Mutations in a minibinder against a Luteolibacter DUF393 protein

The target was a DUF393 domain-containing protein from Luteolibacter, or possibly one domain of it.

Target sequence: MKTLRFYIHPECERCRRLSHFHRRFDWQHRIEHTTRTPATGELKPGQVVAQDIESGEYFQGHRAIQALCRTIPLYRIFLPLFWLKPVRDKLDLQLSGCVNGLCEV

The site was largely helical, combining an arginine- and histidine-rich stretch with a patch of aromatic and aliphatic side chains. A 66-residue minibinder met it mainly through its first and third helices and the loops between them.

Starting binder: NLLKKQLELFEDFLKGEEFYIENPPKEYEDDPFGDNYKPSKEEDEFISKMMRKMIKLRIEIDKALQ

Predicted complex (target, then binder):
Amino acid sequence: MKTLRFYIHPECERCRRLSHFHRRFDWQHRIEHTTRTPATGELKPGQVVAQDIESGEYFQGHRAIQALCRTIPLYRIFLPLFWLKPVRDKLDLQLSGCVNGLCEV
Amino acid sequence: NLLKKQLELFEDFLKGEEFYIENPPKEYEDDPFGDNYKPSKEEDEFISKMMRKMIKLRIEIDKALQ
């Protein structure tokens, strides 16, 4: 049963490749990956948004990655790292979208 | 300590993402997320190696929380 919807920008090939990578670890198939626009607004290339399907709550930036780690059982080993501000700040920077025409995250 | 090991594994995991980005599965218009993609032997071995590292760390975490 899908529990998390993960939104990526349709023109971000890096994002699609990473979604495919994460699907290899999601053997319970809990994540719905989509290029549709979330209700929070259009994404910039490189930005991601996660949505808890049951509650409807949206997560942006590092919180989207945190939601991903809550959803994939093996990724839960990474959850304590989100208490570290340097980790949160690095993820928020990497997921801010294109910088000077560069869309790498 | 365990936090240092978790951070080191997270960094290795991110390097694994770079491998995947540099060696992407082929994407087709009607299968953009690779739902029907069949991985190569090399890809399967890479993923299996990462899973074993993650399982090993999980066991260490569980042991420390007894």

All structures and outcomes were computed, not measured, with each mutation judged by how its predicted interface scored. Each variant was compared with the parent sequence, the best design up to that point, and its mutations were carried forward only where stated.

Variant 1. Pro24→Asp changed a binder loop residue that rested against target Arg17. The variant scored level with the parent sequence. Aspartate kept that contact and added a salt bridge to Arg17, while binder Pro25 lost target His20. The gain and loss may have offset each other.

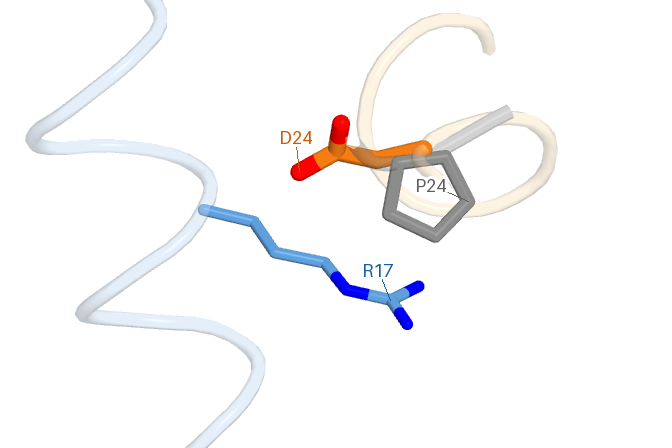
Pro24→Asp beside target Arg17, with the old side chain gray, the new one orange and the target residue blue. Each close-up shows one of several predicted models, with close polar atoms joined by dashes; the text goes by what most predictions agree on, which may be fewer bonds.

Variant 2. Asp44→Leu replaced an acid in the third helix that formed a salt bridge with target Arg24. The modelled interface deteriorated. Leucine found no steady partner, and contacts shifted elsewhere, with binder Tyr20 and Pro25 no longer packing against target His20. The charge pair probably helped position this helix.

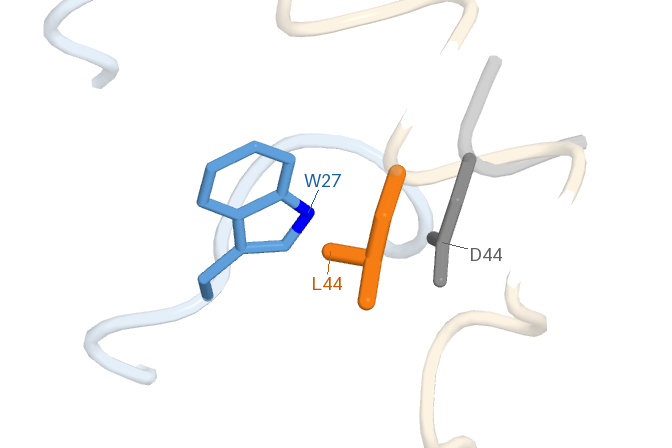
Asp44→Leu with target Trp27, the old binder overlaid on the new pose.

Variant 3. Ile21→Phe, Pro39→Trp and Leu57→Glu were made together. In the first helix, Ile21 lay against target Arg14, Arg17 and Leu18, with a backbone hydrogen bond to Arg17. Loop residue Pro39 met target Arg24, and Leu57 in the third helix grazed target Ile77. The variant was far inferior by the score. It could not be placed reliably, so contacts offered no explanation, although crowding by the larger rings was one possibility.

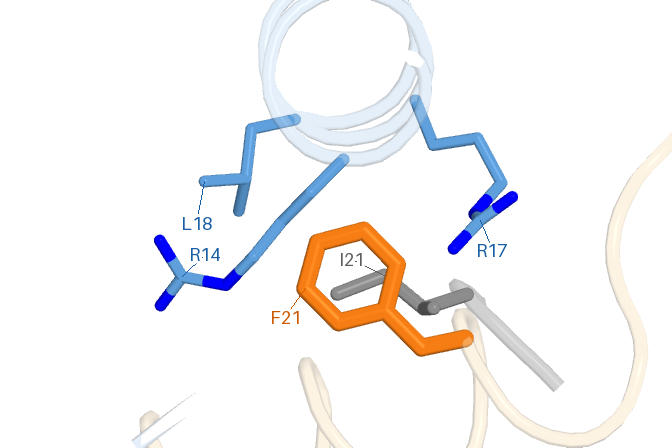
Ile21→Phe with target Arg14, Arg17 and Leu18.

Variant 4. Pro25→Gly removed a loop side chain that touched target His20. Predicted binding was essentially unchanged. Glycine only brushed target Arg17, and binder Glu43 lost its salt bridge to target Arg24, suggesting that neither the proline contact nor that bridge was essential.

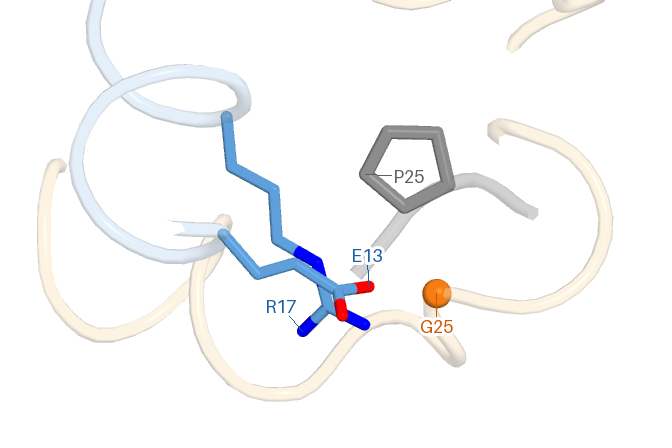
Pro25→Gly with target Glu13 and Arg17, the old binder overlaid on the new pose.

Variant 5. Ile47→Gln altered a third-helix residue nestled against target Phe21, Arg24 and Phe25. The result was a poorer predicted binder, with no dependable bound arrangement. A polar amide was probably ill suited to the space beside these aromatic rings.

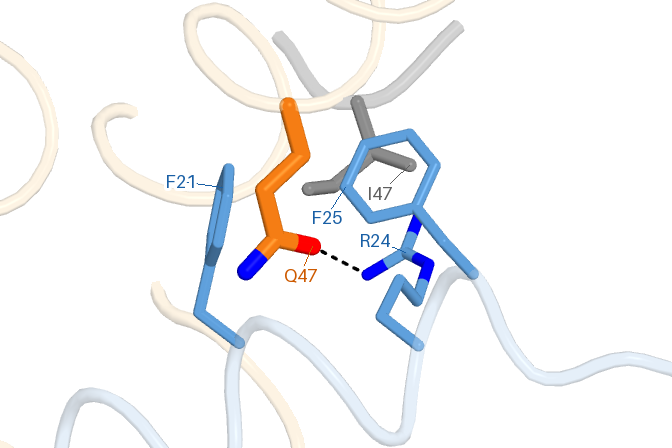
Ile47→Gln with target Phe21, Arg24 and Phe25.

Variant 6. Asn36→Lys put a positive charge at a loop position with no steady target contact. The score hardly moved. Lysine likewise found no partner, which may explain the tolerance, although binder Phe13 lost its contact with target Phe25.

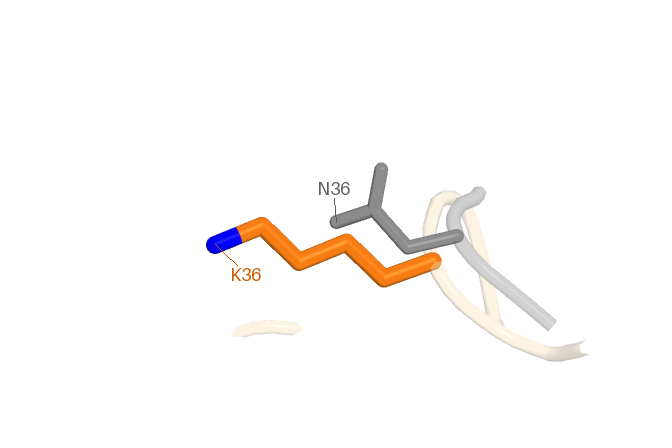
Asn36→Lys, with no target residue near enough to draw.

Variant 7. Ile47→Glu introduced an acid where isoleucine met target Phe21, Arg24 and Phe25. This variant scored far below the parent sequence, and its placement was uncertain. Together with the glutamine result, this suggested a need for nonpolar packing here. Burying a charge generally costs more than burying an amide, and nearby Arg24 apparently did not compensate.

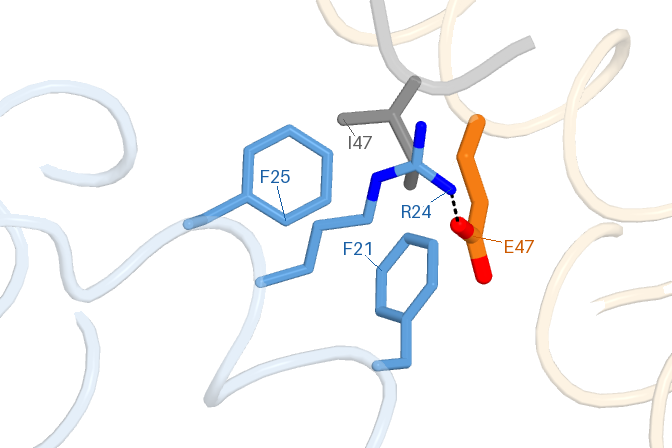
Ile47→Glu with target Phe21, Arg24 and Phe25.

Variant 8. Pro24→Gly removed the loop ring that leaned on target Arg17. The modelled interface improved, and the mutation was kept. Glycine made no steady contact, but neighbouring Pro25 gained a backbone hydrogen bond to Arg17, while binder Leu3 loosened from target Leu84. The loop may have settled in a way that neither proline nor aspartate encouraged.

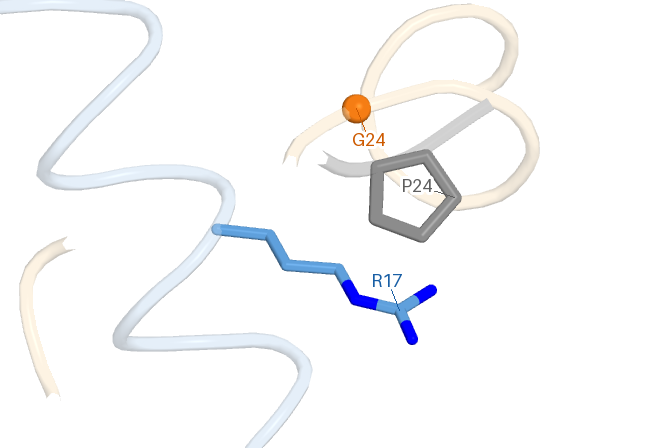
Pro24→Gly beside target Arg17.

Variant 9. Met50→Val shortened a third-helix side chain touching target Phe25. The mutation was predicted to weaken binding. Valine still reached Phe25, binder Leu3 regained target Leu84, and binder Phe13 lost target His22. These shifts did not clearly explain the result, though valine's low helix propensity may have contributed.

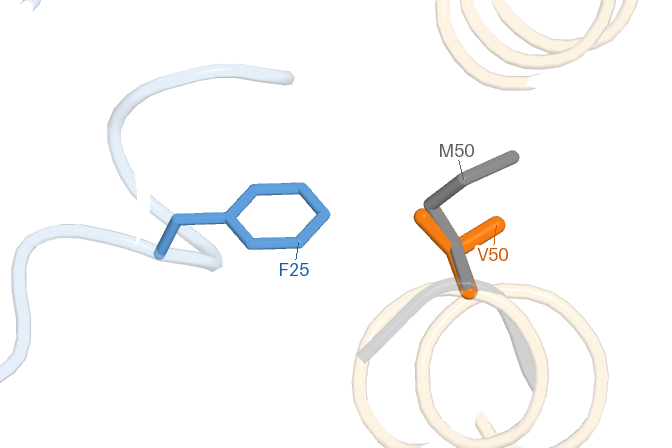
Met50→Val beside target Phe25.

Variant 10. Glu17→Gln neutralized a first-helix residue lying against target Leu18 and Phe21. The variant was superior by the score and became the parent sequence. Glutamine held the same contacts, while binder Ile21 regained packing with target Arg17 and binder Phe13 lost target His22. A neutral group of similar size was probably easier to accommodate against nonpolar side chains.

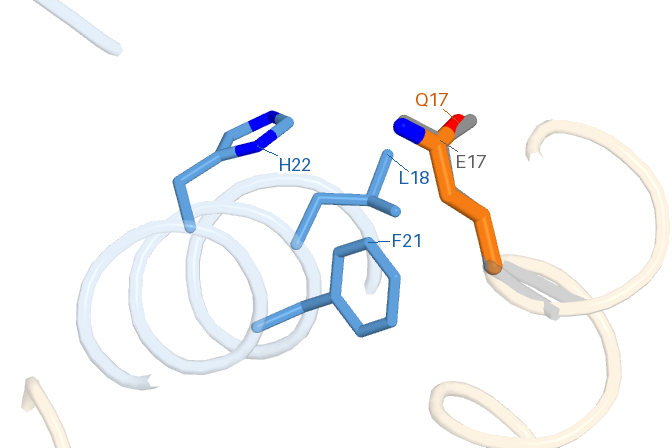
Glu17→Gln with target Leu18, Phe21 and His22.

Variant 11. Glu42→Lys reversed a charge in the third helix, at a position without a steady target partner. The variant scored about the same as the parent sequence. Lysine also stayed clear of the target, so charge here seemed to matter little.

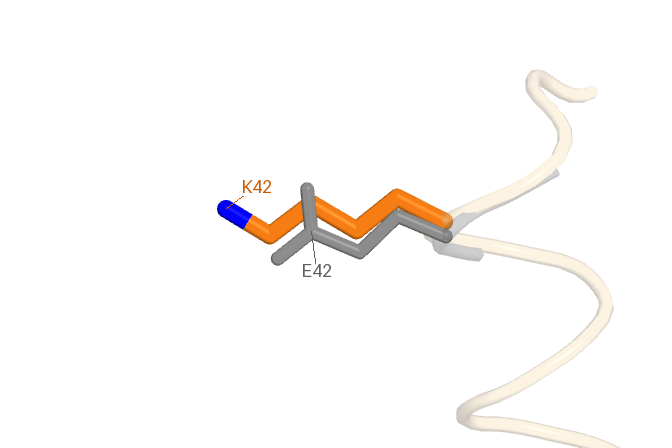
Glu42→Lys, with no target residue within drawing range.

Variant 12. Leu3→Phe and Phe13→Met in the first helix accompanied Phe33→Ser in a loop. Leu3 had skimmed target Pro80, Leu81 and Leu84, and Phe13 sat among target Phe21, Phe25, Tyr75 and Phe78. Phe33 covered target Ile8, Ser19, Arg23, His33, Thr34 and Thr35. The combination scored below the parent sequence. Phe3 packed more fully and Met13 kept its aromatic neighbours, but Ser33 retained only a backbone hydrogen bond to Arg23. Losing the loop's ring was a plausible cause, though it was not isolated, and binder Tyr20 also lost its hold on target His20.

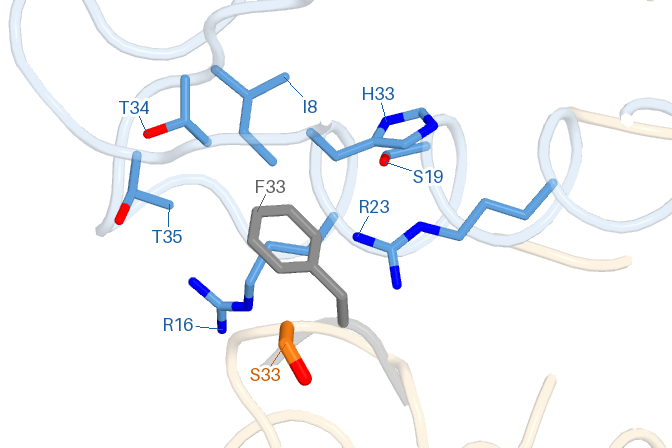
Phe33→Ser with target Ile8, Arg16, Ser19, Arg23, His33, Thr34 and Thr35.

Variant 13. Phe13→Asp exchanged the ring lying among target Phe21, Phe25, Tyr75 and Phe78 for a short acid. The modelled interface deteriorated sharply. Aspartate hydrogen-bonded to Tyr75 but supplied none of the former packing. It probably left a gap and placed a poorly solvated charge in the aromatic cluster.

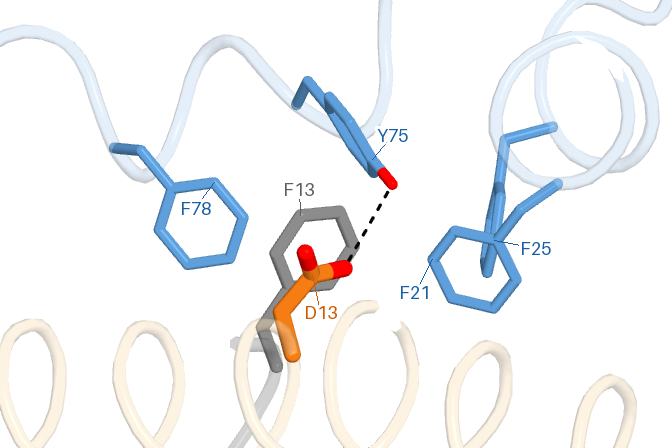
Phe13→Asp with target Phe21, Phe25, Tyr75 and Phe78.

Variant 14. Gln17→Asn, Phe33→Lys and Ile61→Leu were combined. Gln17 had touched target Leu18 and Phe21, Phe33 the target patch around Ile8, Arg23 and His33, and third-helix Ile61 target Ile77. This was a much poorer predicted binder. Asn17 and Leu61 kept those partners, whereas Lys33 merely grazed Arg23, and binder Pro25 and Gly34 lost backbone hydrogen bonds to the target. Lost aromatic packing and a positive charge near arginine were likely contributors, but the mutations' effects could not be separated.

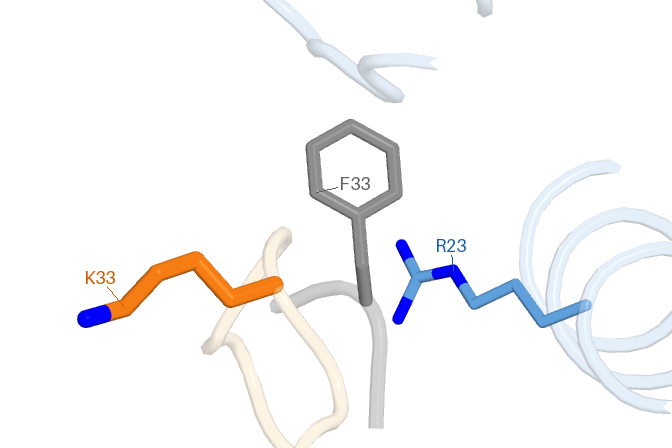
Phe33→Lys with target Arg23, the old binder overlaid on the new pose.

Variant 15. Gly24→Leu and Asp35→Glu in the loops came with Arg58→Lys in the third helix. Gly24 had no steady contact, Asp35 formed a salt bridge with target Arg23, and Arg58 lay along target Ile77. The set was predicted to strengthen binding, and all three were kept. Leu24 packed against target Arg17 and His20 and made a backbone hydrogen bond to Arg17, taking over contacts lost by Pro25. Glu35 added packing to its salt bridge, Lys58 stayed on Ile77, and binder Tyr20 gained a hydrogen bond to target Arg24. Fuller coverage of the basic helix may explain the gain, though no single mutation could be credited.

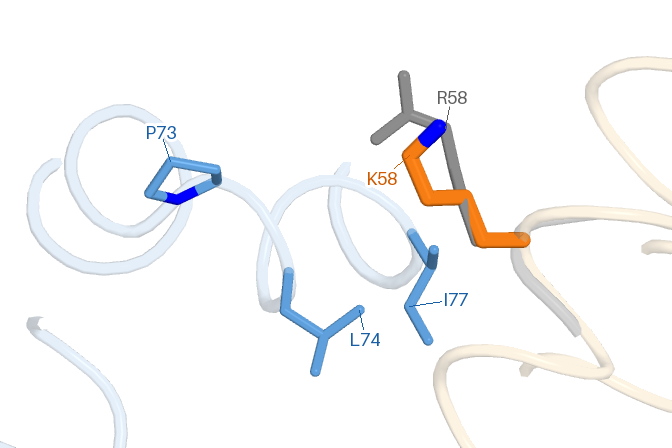
Arg58→Lys with target Pro73, Leu74 and Ile77.

Variant 16. Gln6→Thr, Glu29→Ala and Met50→Glu changed one residue in each helix. Gln6 had hydrogen-bonded to the backbone of target Ile77 and touched Leu81, while Glu29 and Met50 only brushed target Glu13 and Phe25, respectively. The variant was on a par with the parent sequence. Thr6 lost the hydrogen bond but packed against target Phe78 and Leu81, Ala29 had no steady partner, and Glu50 lay against Phe25. Position 50 may be exposed enough to accept a charge, or opposing effects may have cancelled.

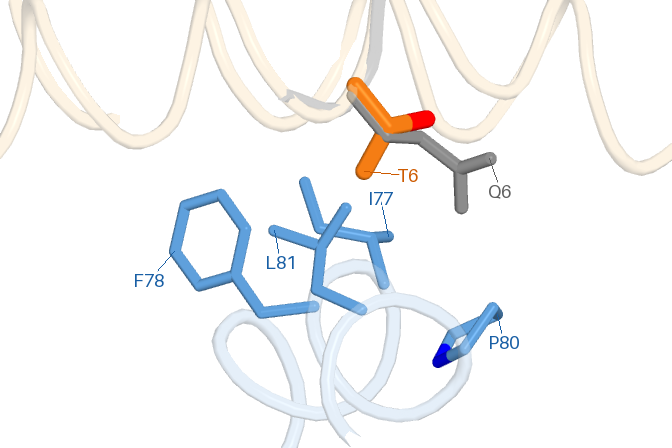
Gln6→Thr with target Ile77, Phe78, Pro80 and Leu81.

The best design was variant 15, which differed from the start by Glu17→Gln, Pro24→Leu (by way of glycine), Asp35→Glu and Arg58→Lys. It scored far above the starting binder, and its interface was predicted with confidence.

Final binder: NLLKKQLELFEDFLKGQEFYIENLPKEYEDDPFGENYKPSKEEDEFISKMMRKMIKLKIEIDKALQ

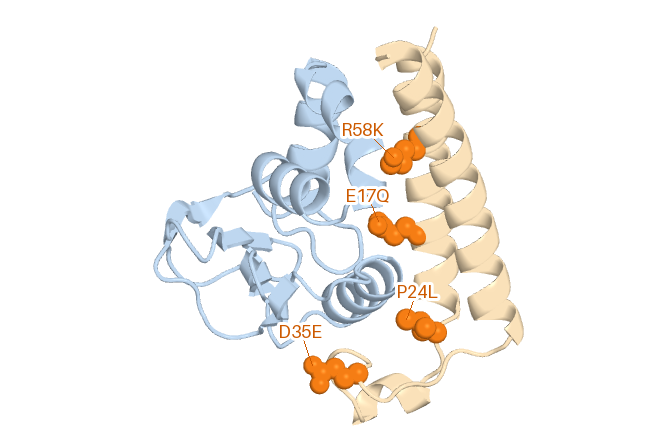
The final complex, with the target pale blue, the binder pale orange and side chains that differ from the start as orange spheres.

The predictions favored a nonpolar core against target Phe21, Phe25, Tyr75 and Phe78, with an aromatic ring at binder position 13 and an aliphatic side chain at 47. Binder Phe10, Met51 and Met54 extended this surface but were never varied. At its edge, neutral glutamine suited position 17 better than glutamate.

Along the target's basic helix, the favored design paired binder Asp44 with target Arg24 and binder Glu35 with target Arg23, and laid binder Tyr20, Ile21 and Leu24 over the region around target Arg17 and His20. Binder Phe33 also appeared worth keeping, although the evidence for positions 21, 33 and 35, and for Leu24, came only from combined mutations.

The predictions argued against polar residues at binder position 47, aspartate at 13, leucine at 44 and valine at 50, and more tentatively against removing the ring at 33 or adding bulky rings at 21 and 39. Changing charges at the non-contacting positions 36 and 42 brought no predicted benefit.